The target is a DUF2237 domain-containing protein.

Target sequence: MKLVILTIFLFSIDVTSSKVEQTNVFGKRLQSCSTSPLTGYYRTGSCEWHGSSDYGVHTICAQMTNEFLAFTRSHGNDLSTSQNSSGFPGLHENDRWCLCAARWQEALAAKVAPPVILQATHRITLEYTKLSELRKNAYRNKNQRRMQPKK

Starting minibinder: NEETRKELDKLLKIQSKRFKKSFKKTGKMGKEEKKVMNILEKMPPSLMSEKELEKVIKALRKQLGL

Computed backbone of the complex, before any changes:
Amino acid sequence: MKLVILTIFLFSIDVTSSKVEQTNVFGKRLQSCSTSPLTGYYRTGSCEWHGSSDYGVHTICAQMTNEFLAFTRSHGNDLSTSQNSSGFPGLHENDRWCLCAARWQEALAAKVAPPVILQATHRITLEYTKLSELRKNAYRNKNQRRMQPKK
Amino acid sequence: NEETRKELDKLLKIQSKRFKKSFKKTGKMGKEEKKVMNILEKMPPSLMSEKELEKVIKALRKQLGL
């Protein structure tokens, strides 16, 4: 009976992720951001963070707007053009992408921050921006706008 | 190449400390930080060729004065 072998295999496949919990800004399980386009600094579809090698902290799951895409392009960050050599797909309106925290903050200061999917945004983001600012810019679908009937 | 990736990881850790300190102070990215950031936004190191890794390493060493 070789129970040790199973332990070794689990350790091998989980080396980097065992050090950093993947939780959202509410302290709950980090939800997927997008698999089409496939996003995440590690291209897992979730805005995971596994340490300081991602110094840009690509942890804000944001839904693209044409306004943000034009703005960030004019500030040296062209997310609209595909790059086949890197597999970067080029983003369009309504695509979801794990944005660099500083780029989101830059857009926030210019009042063009794209909507944020809070459940898919990693809690490490809170070292760079306030939860209150993320909540002010939270994505809301049609059903959420009608959660409470007015009196 | 494992040695190339270890060198990049070392430099990114140094860059991370500098960037965090600078960004918390100013709320802005420096010009050289944007260069490397723009590359990493589109192509994480796990997808880079050896040539691309060495290009990023050279840029980081120049920025860090190493």

Every structure and binding outcome here is a computer prediction, not a measurement.

We begin with L12V, K34A and L47I. The binder's Leu12 rests on the target's Ser53 and Tyr55, Lys34 forms a salt bridge with target Glu106 near the like-charged Arg103, and Leu47 grazes target Arg43 and Ser86. This candidate's predicted engagement with the target fades sharply. Val12 keeps the same partners, but Ala34 gives up the salt bridge, one possible cost among these mutations.

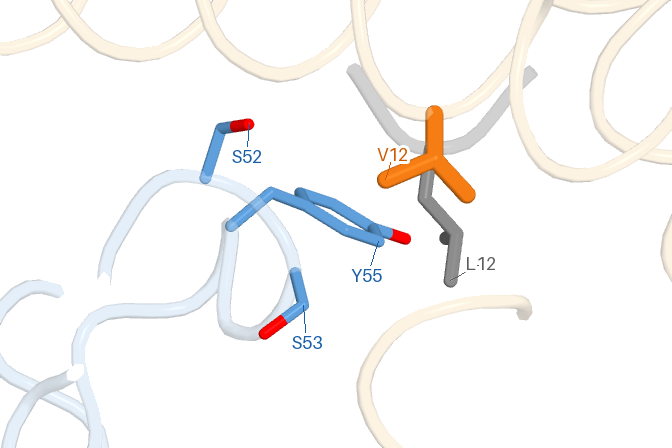
L12V beside target Ser52, Ser53 and Tyr55, with the old side chain gray, the new one orange and target residues blue. In every panel, a dashed line is a polar contact in that particular model; only those that persist from model to model count as bonds in the text.

Next come E33K, L40E and L47M. In the binder's second helix, Glu33 makes a backbone hydrogen bond to target Tyr55 and Leu40 lies against that residue, while Leu47 sits at the interface's edge. Predicted affinity turns out far lower, with no reliable bound arrangement. Placing a charge against an aromatic ring may be costly, though L40E is not tested alone.

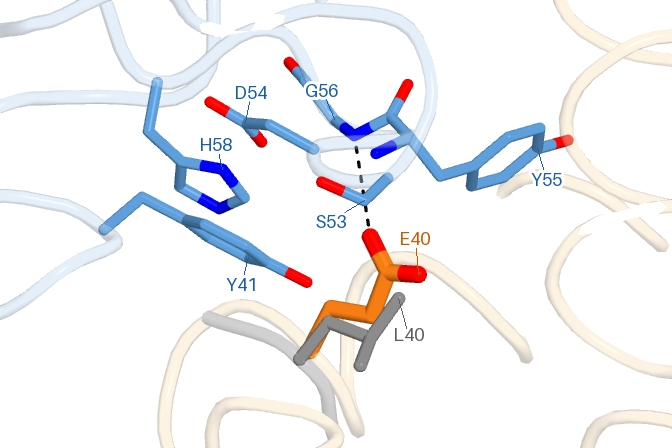
L40E near target Tyr41, Tyr55 and His58.

Now consider S16G, F19M and E33M. In the binder's first helix, Ser16 touches target Ser52 and Tyr55, and Phe19 touches Tyr55, the backbone hydrogen-bond partner of binder Glu33. Modelled binding improves, and this candidate becomes the incumbent, the design we build on. Gly16 only brushes the target, Met19 and Met33 preserve their predecessors' contacts, and binder Asp9 gains a hydrogen bond to target Ser53. Flexible, nonpolar methionines may fit well around the tyrosine, but the credit cannot be divided.

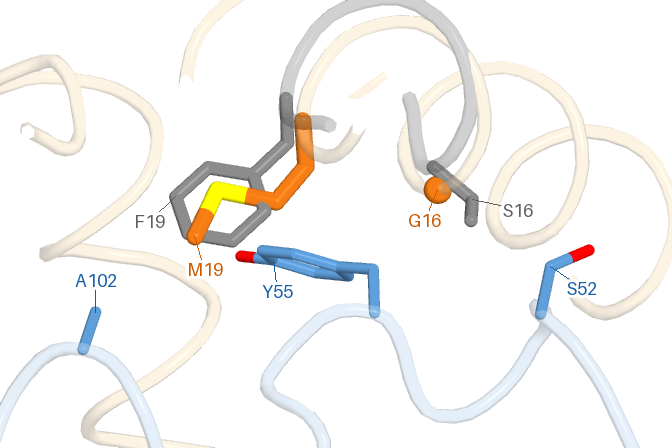
F19M and S16G with target Ser52, Tyr55 and Ala102.

E41Q alters the binder's Glu41, which hydrogen-bonds to target His58 and Trp97, touches Leu79, and has a backbone hydrogen bond with Arg43. Engagement likely remains steady, so the incumbent stays. Gln41 keeps the backbone bond, leans on target His58 and hydrogen-bonds to Asn77. This looks like an even exchange of polar partners, with no need for the charge.

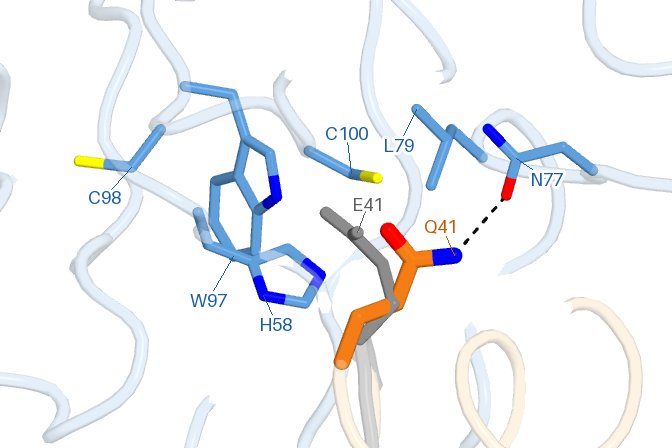
E41Q among target His58, Asn77, Leu79 and Trp97.

G16S restores serine where the binder's glycine skims target Ser52 and Tyr55. Computed affinity comes out far lower, and the binder has no dependable placement. The contacts do not explain such a large response to so small a group.

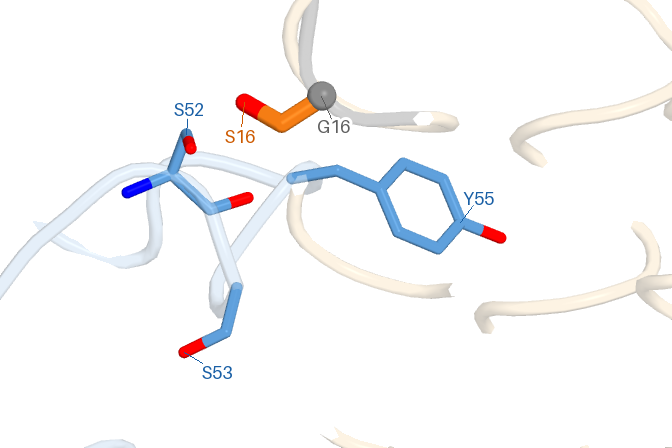
G16S, laid onto the earlier design's pose, near target Ser52, Ser53 and Tyr55.

The next candidate combines G16V, K34H and M37W. The binder's Gly16 lies just off target Tyr55, Lys34 meets Arg103 and Glu106, and Met37 nestles against Tyr55, Gly56 and Cys100. Predicted binding worsens greatly, and no convincing complex emerges. Valine and tryptophan add bulk around the target's tyrosine, so crowding is plausible, as is the loss of the lysine's salt bridge.

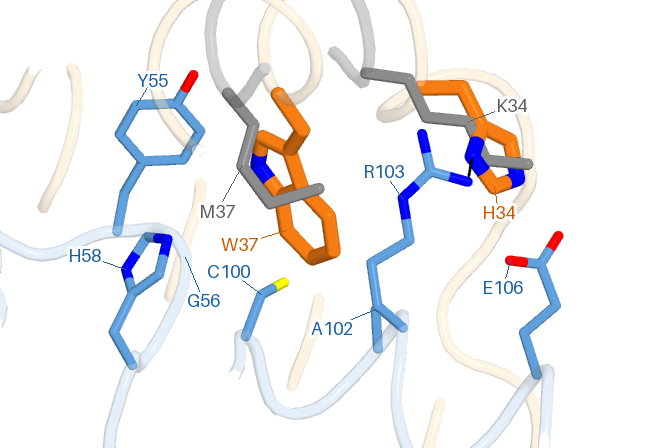
M37W and K34H with target Tyr55, Cys100, Arg103 and Glu106.

Take F23L, M33F and E41Q together. The binder's Phe23 covers target Ala102, Gln105 and Tyr128, Met33 has the backbone bond to Tyr55, and Glu41 bonds to His58 and Trp97. Engagement likely intensifies, giving us a new incumbent. Leu23 retains only target Ala102, Phe33 keeps the backbone bond, and Gln41 again turns to Asn77. Since E41Q alone made little difference earlier, the other mutations or their combination may be responsible.

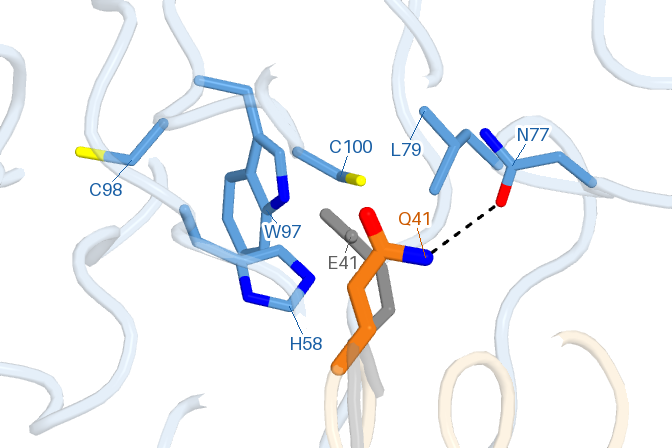
E41Q with target His58, Asn77, Trp97 and Cys100.

Q41R replaces the binder glutamine that rests on target His58 and hydrogen-bonds to Asn77. Expected affinity is far lower, and the model cannot place the binder with confidence. A site that accepts glutamate and glutamine may lack room for arginine or disfavor its positive charge.

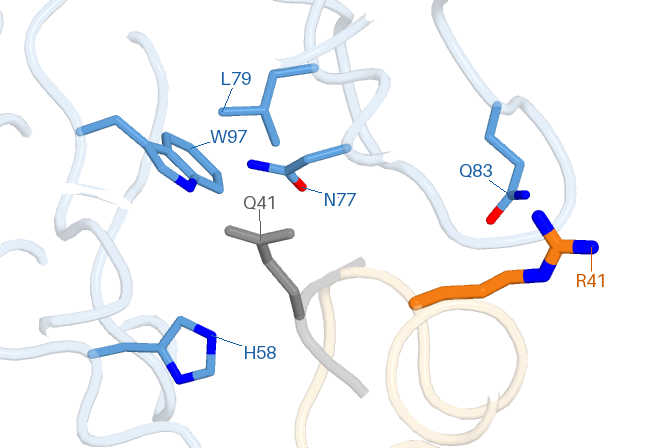
Q41R, laid onto the earlier design's pose, near target His58, Asn77 and Trp97.

We turn to G16A, M37I and Q41Y. The binder's Gly16 brushes target Tyr55, Met37 spans Tyr55, Gly56 and Cys100, and Gln41 meets His58 and Asn77. Modelled binding worsens severely, leaving no trustworthy contacts to inspect. Branched isoleucine and bulky tyrosine may fit poorly where slender, flexible side chains were, although alanine could also contribute.

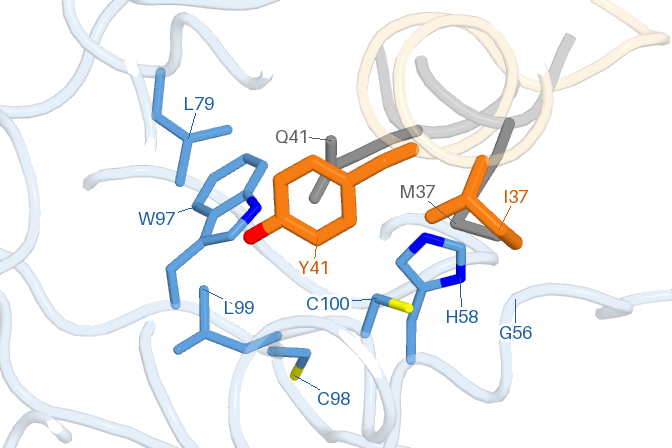
Q41Y and M37I near target Gly56, His58, Trp97 and Cys100.

L23F returns phenylalanine to the binder position where leucine touches target Ala102. Predicted engagement stays about level, and we keep leucine. The ring regains target Gln105 and Tyr128, but the extra coverage apparently adds little. That points toward Phe33 as a source of the earlier gain, without proving it.

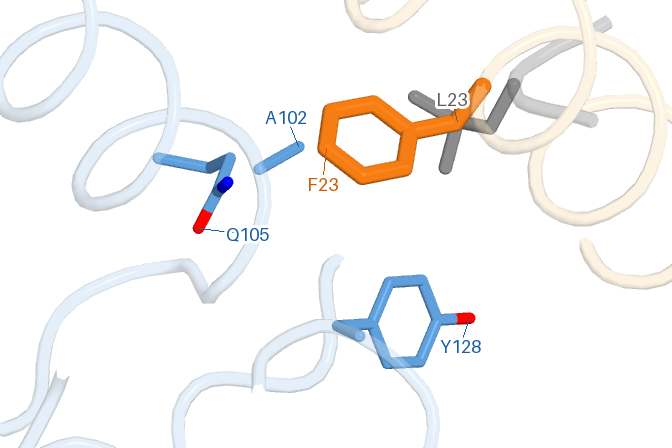
L23F beside target Ala102, Gln105 and Tyr128.

Now we have Q15G, M37E and Q41E. The binder's Gln15 and Met37 both lie against target Tyr55, with Met37 extending to Gly56 and Cys100, while Gln41 bonds to Asn77. Computed affinity turns out lower. Glu37 gains a hydrogen bond to target His58 and a salt bridge with Arg103, and Glu41 bonds to Trp97. However, Gly15 nearly loses target Tyr55, and position 37 loses its backbone bond to it. The new polar contacts may not repay the looser hold on the tyrosine and the cost of stripping water from charges.

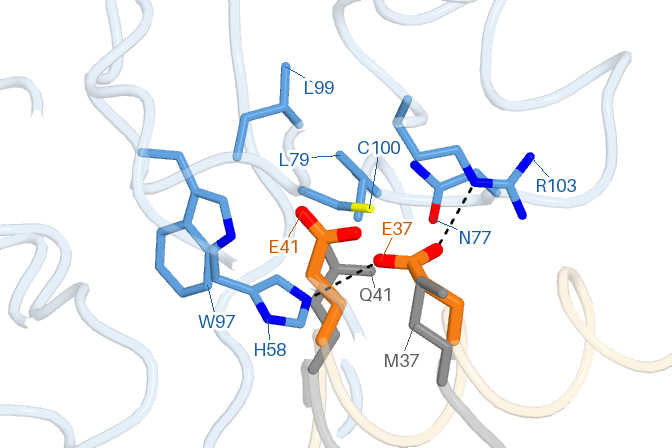
Q41E and M37E among target His58, Trp97, Cys100 and Arg103.

M37S shortens the binder side chain that reaches across target Tyr55, Gly56 and Cys100. Binding is predicted to worsen. Ser37 keeps its contact and backbone bond with target Tyr55, but no longer reaches Gly56 or Cys100. This isolated mutation suggests that methionine's long, nonpolar chain usefully fills that space.

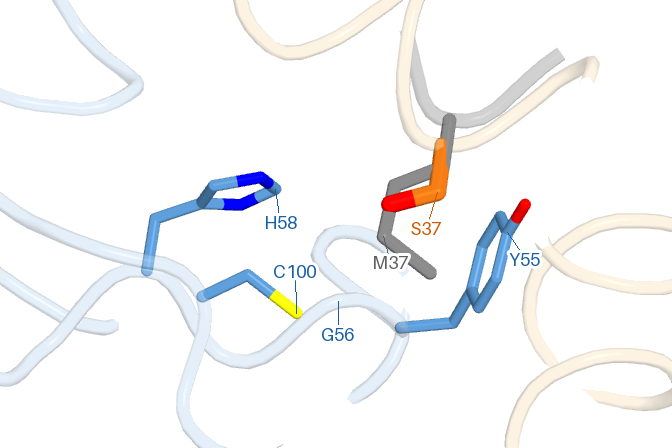
M37S with target Tyr55, Gly56, His58 and Cys100.

G16S comes up again, now in the incumbent carrying Leu23, Phe33 and Gln41, whose glycine only grazes target Tyr55. Engagement likely intensifies, and this candidate takes over as incumbent. The binder's Ser16 settles against the tyrosine, and so does its Phe33, suggesting a snugger enclosure. The same mutation was heavily penalized before, so its predicted effect depends on the surrounding sequence.

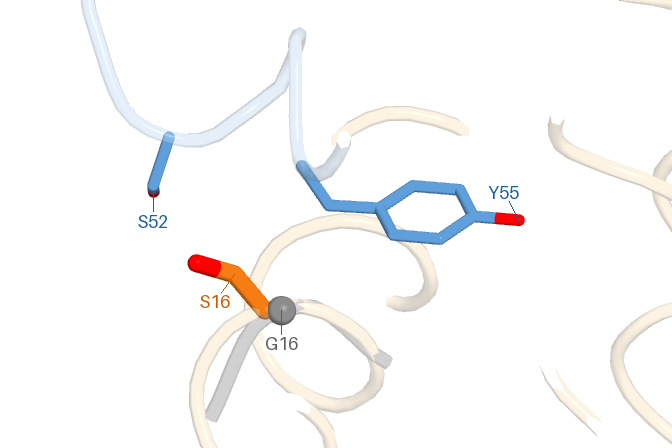
G16S beside target Ser52 and Tyr55.

Next are M19I, F33W and M43H. The binder's Met19 and Phe33 both press on target Tyr55, and Met43, in a loop, touches target Ser86. Modelled affinity ends up far lower, with no credible docking. A branched side chain and a larger ring could disturb the fit around the tyrosine, though the histidine's part is unknown.

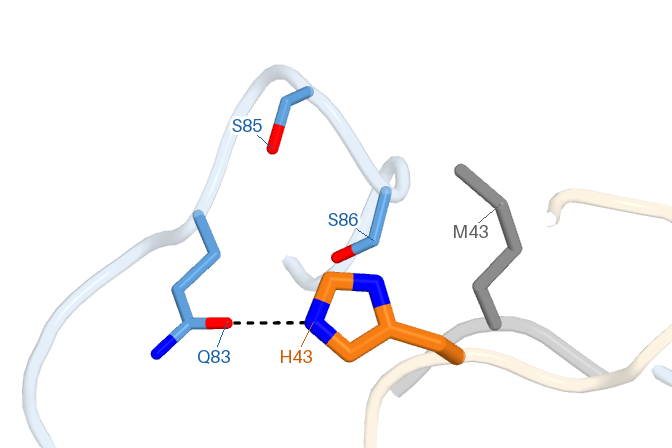
M43H near target Gln83, Ser85 and Ser86.

Consider F33Y, P44A and L47I. The binder's Phe33 adjoins target Tyr55, Pro44 rests on target Tyr41 and Arg43, and Leu47 makes only glancing contact with that arginine. Predicted binding worsens greatly, and the binder's position becomes uncertain. The added hydroxyl may be hard to accommodate, or removing proline may loosen the binder's loop.

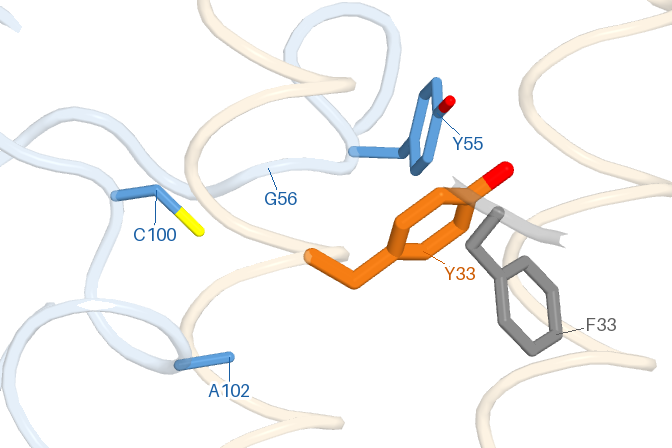
F33Y, laid onto the earlier design's pose, with target Tyr55, Gly56, Cys100 and Ala102.

F33I changes only the binder's Phe33, which both touches target Tyr55 and makes a backbone bond to it. Engagement likely fades steeply, and no reliable complex is found. Methionine and even glutamate were accommodated here in earlier designs, so aromaticity is not essential. Isoleucine's branch next to the backbone may suit the helix or the local fit poorly.

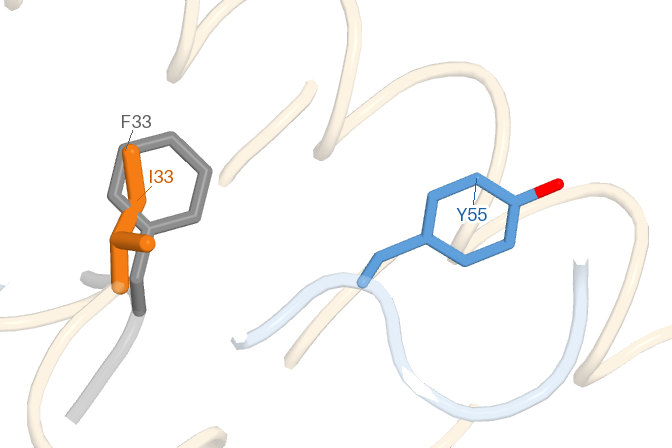
F33I beside target Tyr55.

Another candidate brings K13R, M29R and Q41V. The binder's Lys13 brushes target Ser52, Met29 in the loop between helices covers Ala102 and Arg103, and Gln41 meets His58 and Asn77. Expected affinity is far lower, again without a dependable arrangement. Arg29 would put a positive charge near target Arg103, and Val41 cannot make a side-chain hydrogen bond. Either could matter.

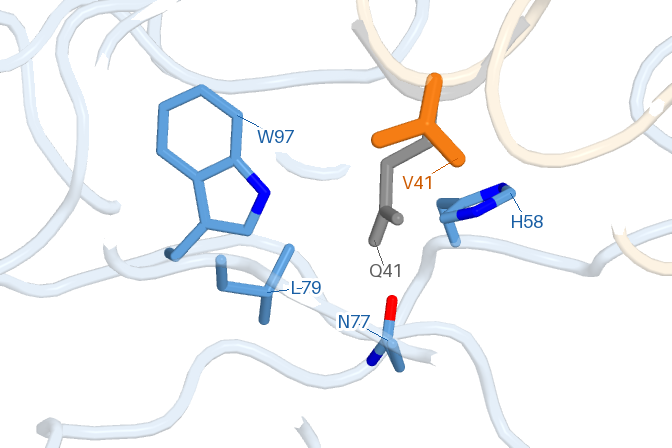
Q41V, laid onto the earlier design's pose, near target His58, Asn77 and Trp97.

K20L replaces the binder's Lys20, which formed a salt bridge with target Glu127 in the starting design but now only grazes Tyr128. Computed binding worsens sharply, with no confident placement. So slight a contact does not explain this, though losing a positive charge near target Glu127 might contribute.

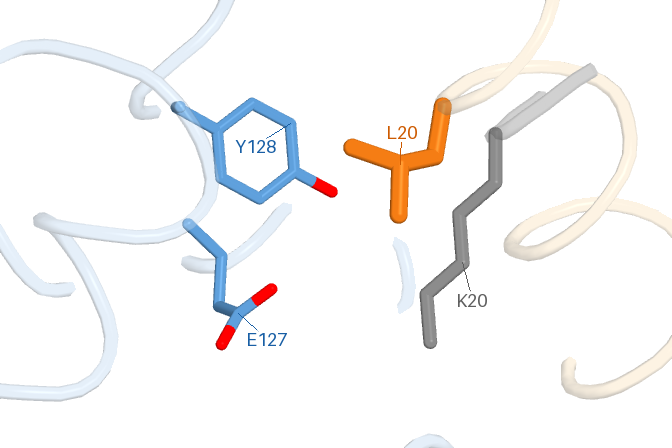
K20L near target Glu127 and Tyr128.

The best design is therefore the incumbent produced by the second G16S candidate. It carries F19M, F23L, E33F and E41Q relative to the start, with Ser16 restored. Its predicted binding is far better than the starting design's, and its interface is modelled with confidence.

Final minibinder: NEETRKELDKLLKIQSKRMKKSLKKTGKMGKEFKKVMNILQKMPPSLMSEKELEKVIKALRKQLGL

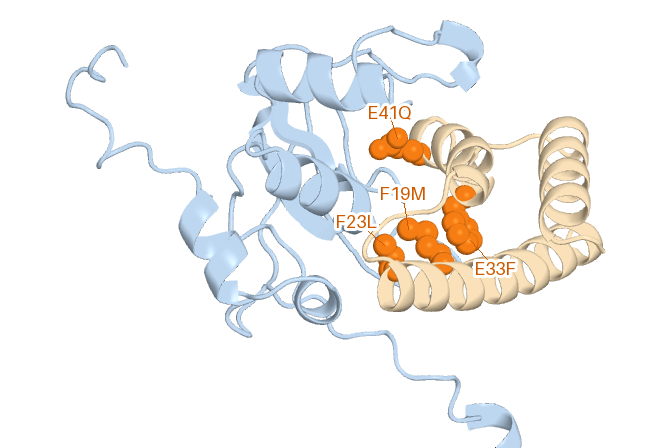
The final complex, with the target pale blue, the binder pale orange and side chains that differ from the start as orange spheres.

So what does this target want? The predictions favor a close, largely nonpolar enclosure of its Tyr55, built from the binder's Leu12, Gln15, Ser16, Met19, Phe33, Val36, Met37 and Leu40. Binder position 33 does best with phenylalanine, and position 37 with a methionine long enough to reach target Gly56 and Cys100. Position 16 favors a small residue, serine or glycine depending on the surrounding sequence.

Near target His58 and Asn77, the predictions favor glutamine or glutamate at binder position 41. Against target Ala102, either leucine or phenylalanine serves at binder position 23, alongside Met29. They also support keeping the binder's Lys20 and, less directly, Lys34 and the loop from Lys42 to Pro45, which meets target Tyr41, Arg43, Ser86 and Phe88.

The clearest things to avoid in the binder are isoleucine at 33, serine at 37, arginine at 41 and leucine at 20, each predicted to weaken binding on its own. Extra bulk or charge around the target's Tyr55 also looks unfavorable, although that evidence comes from mutations made together.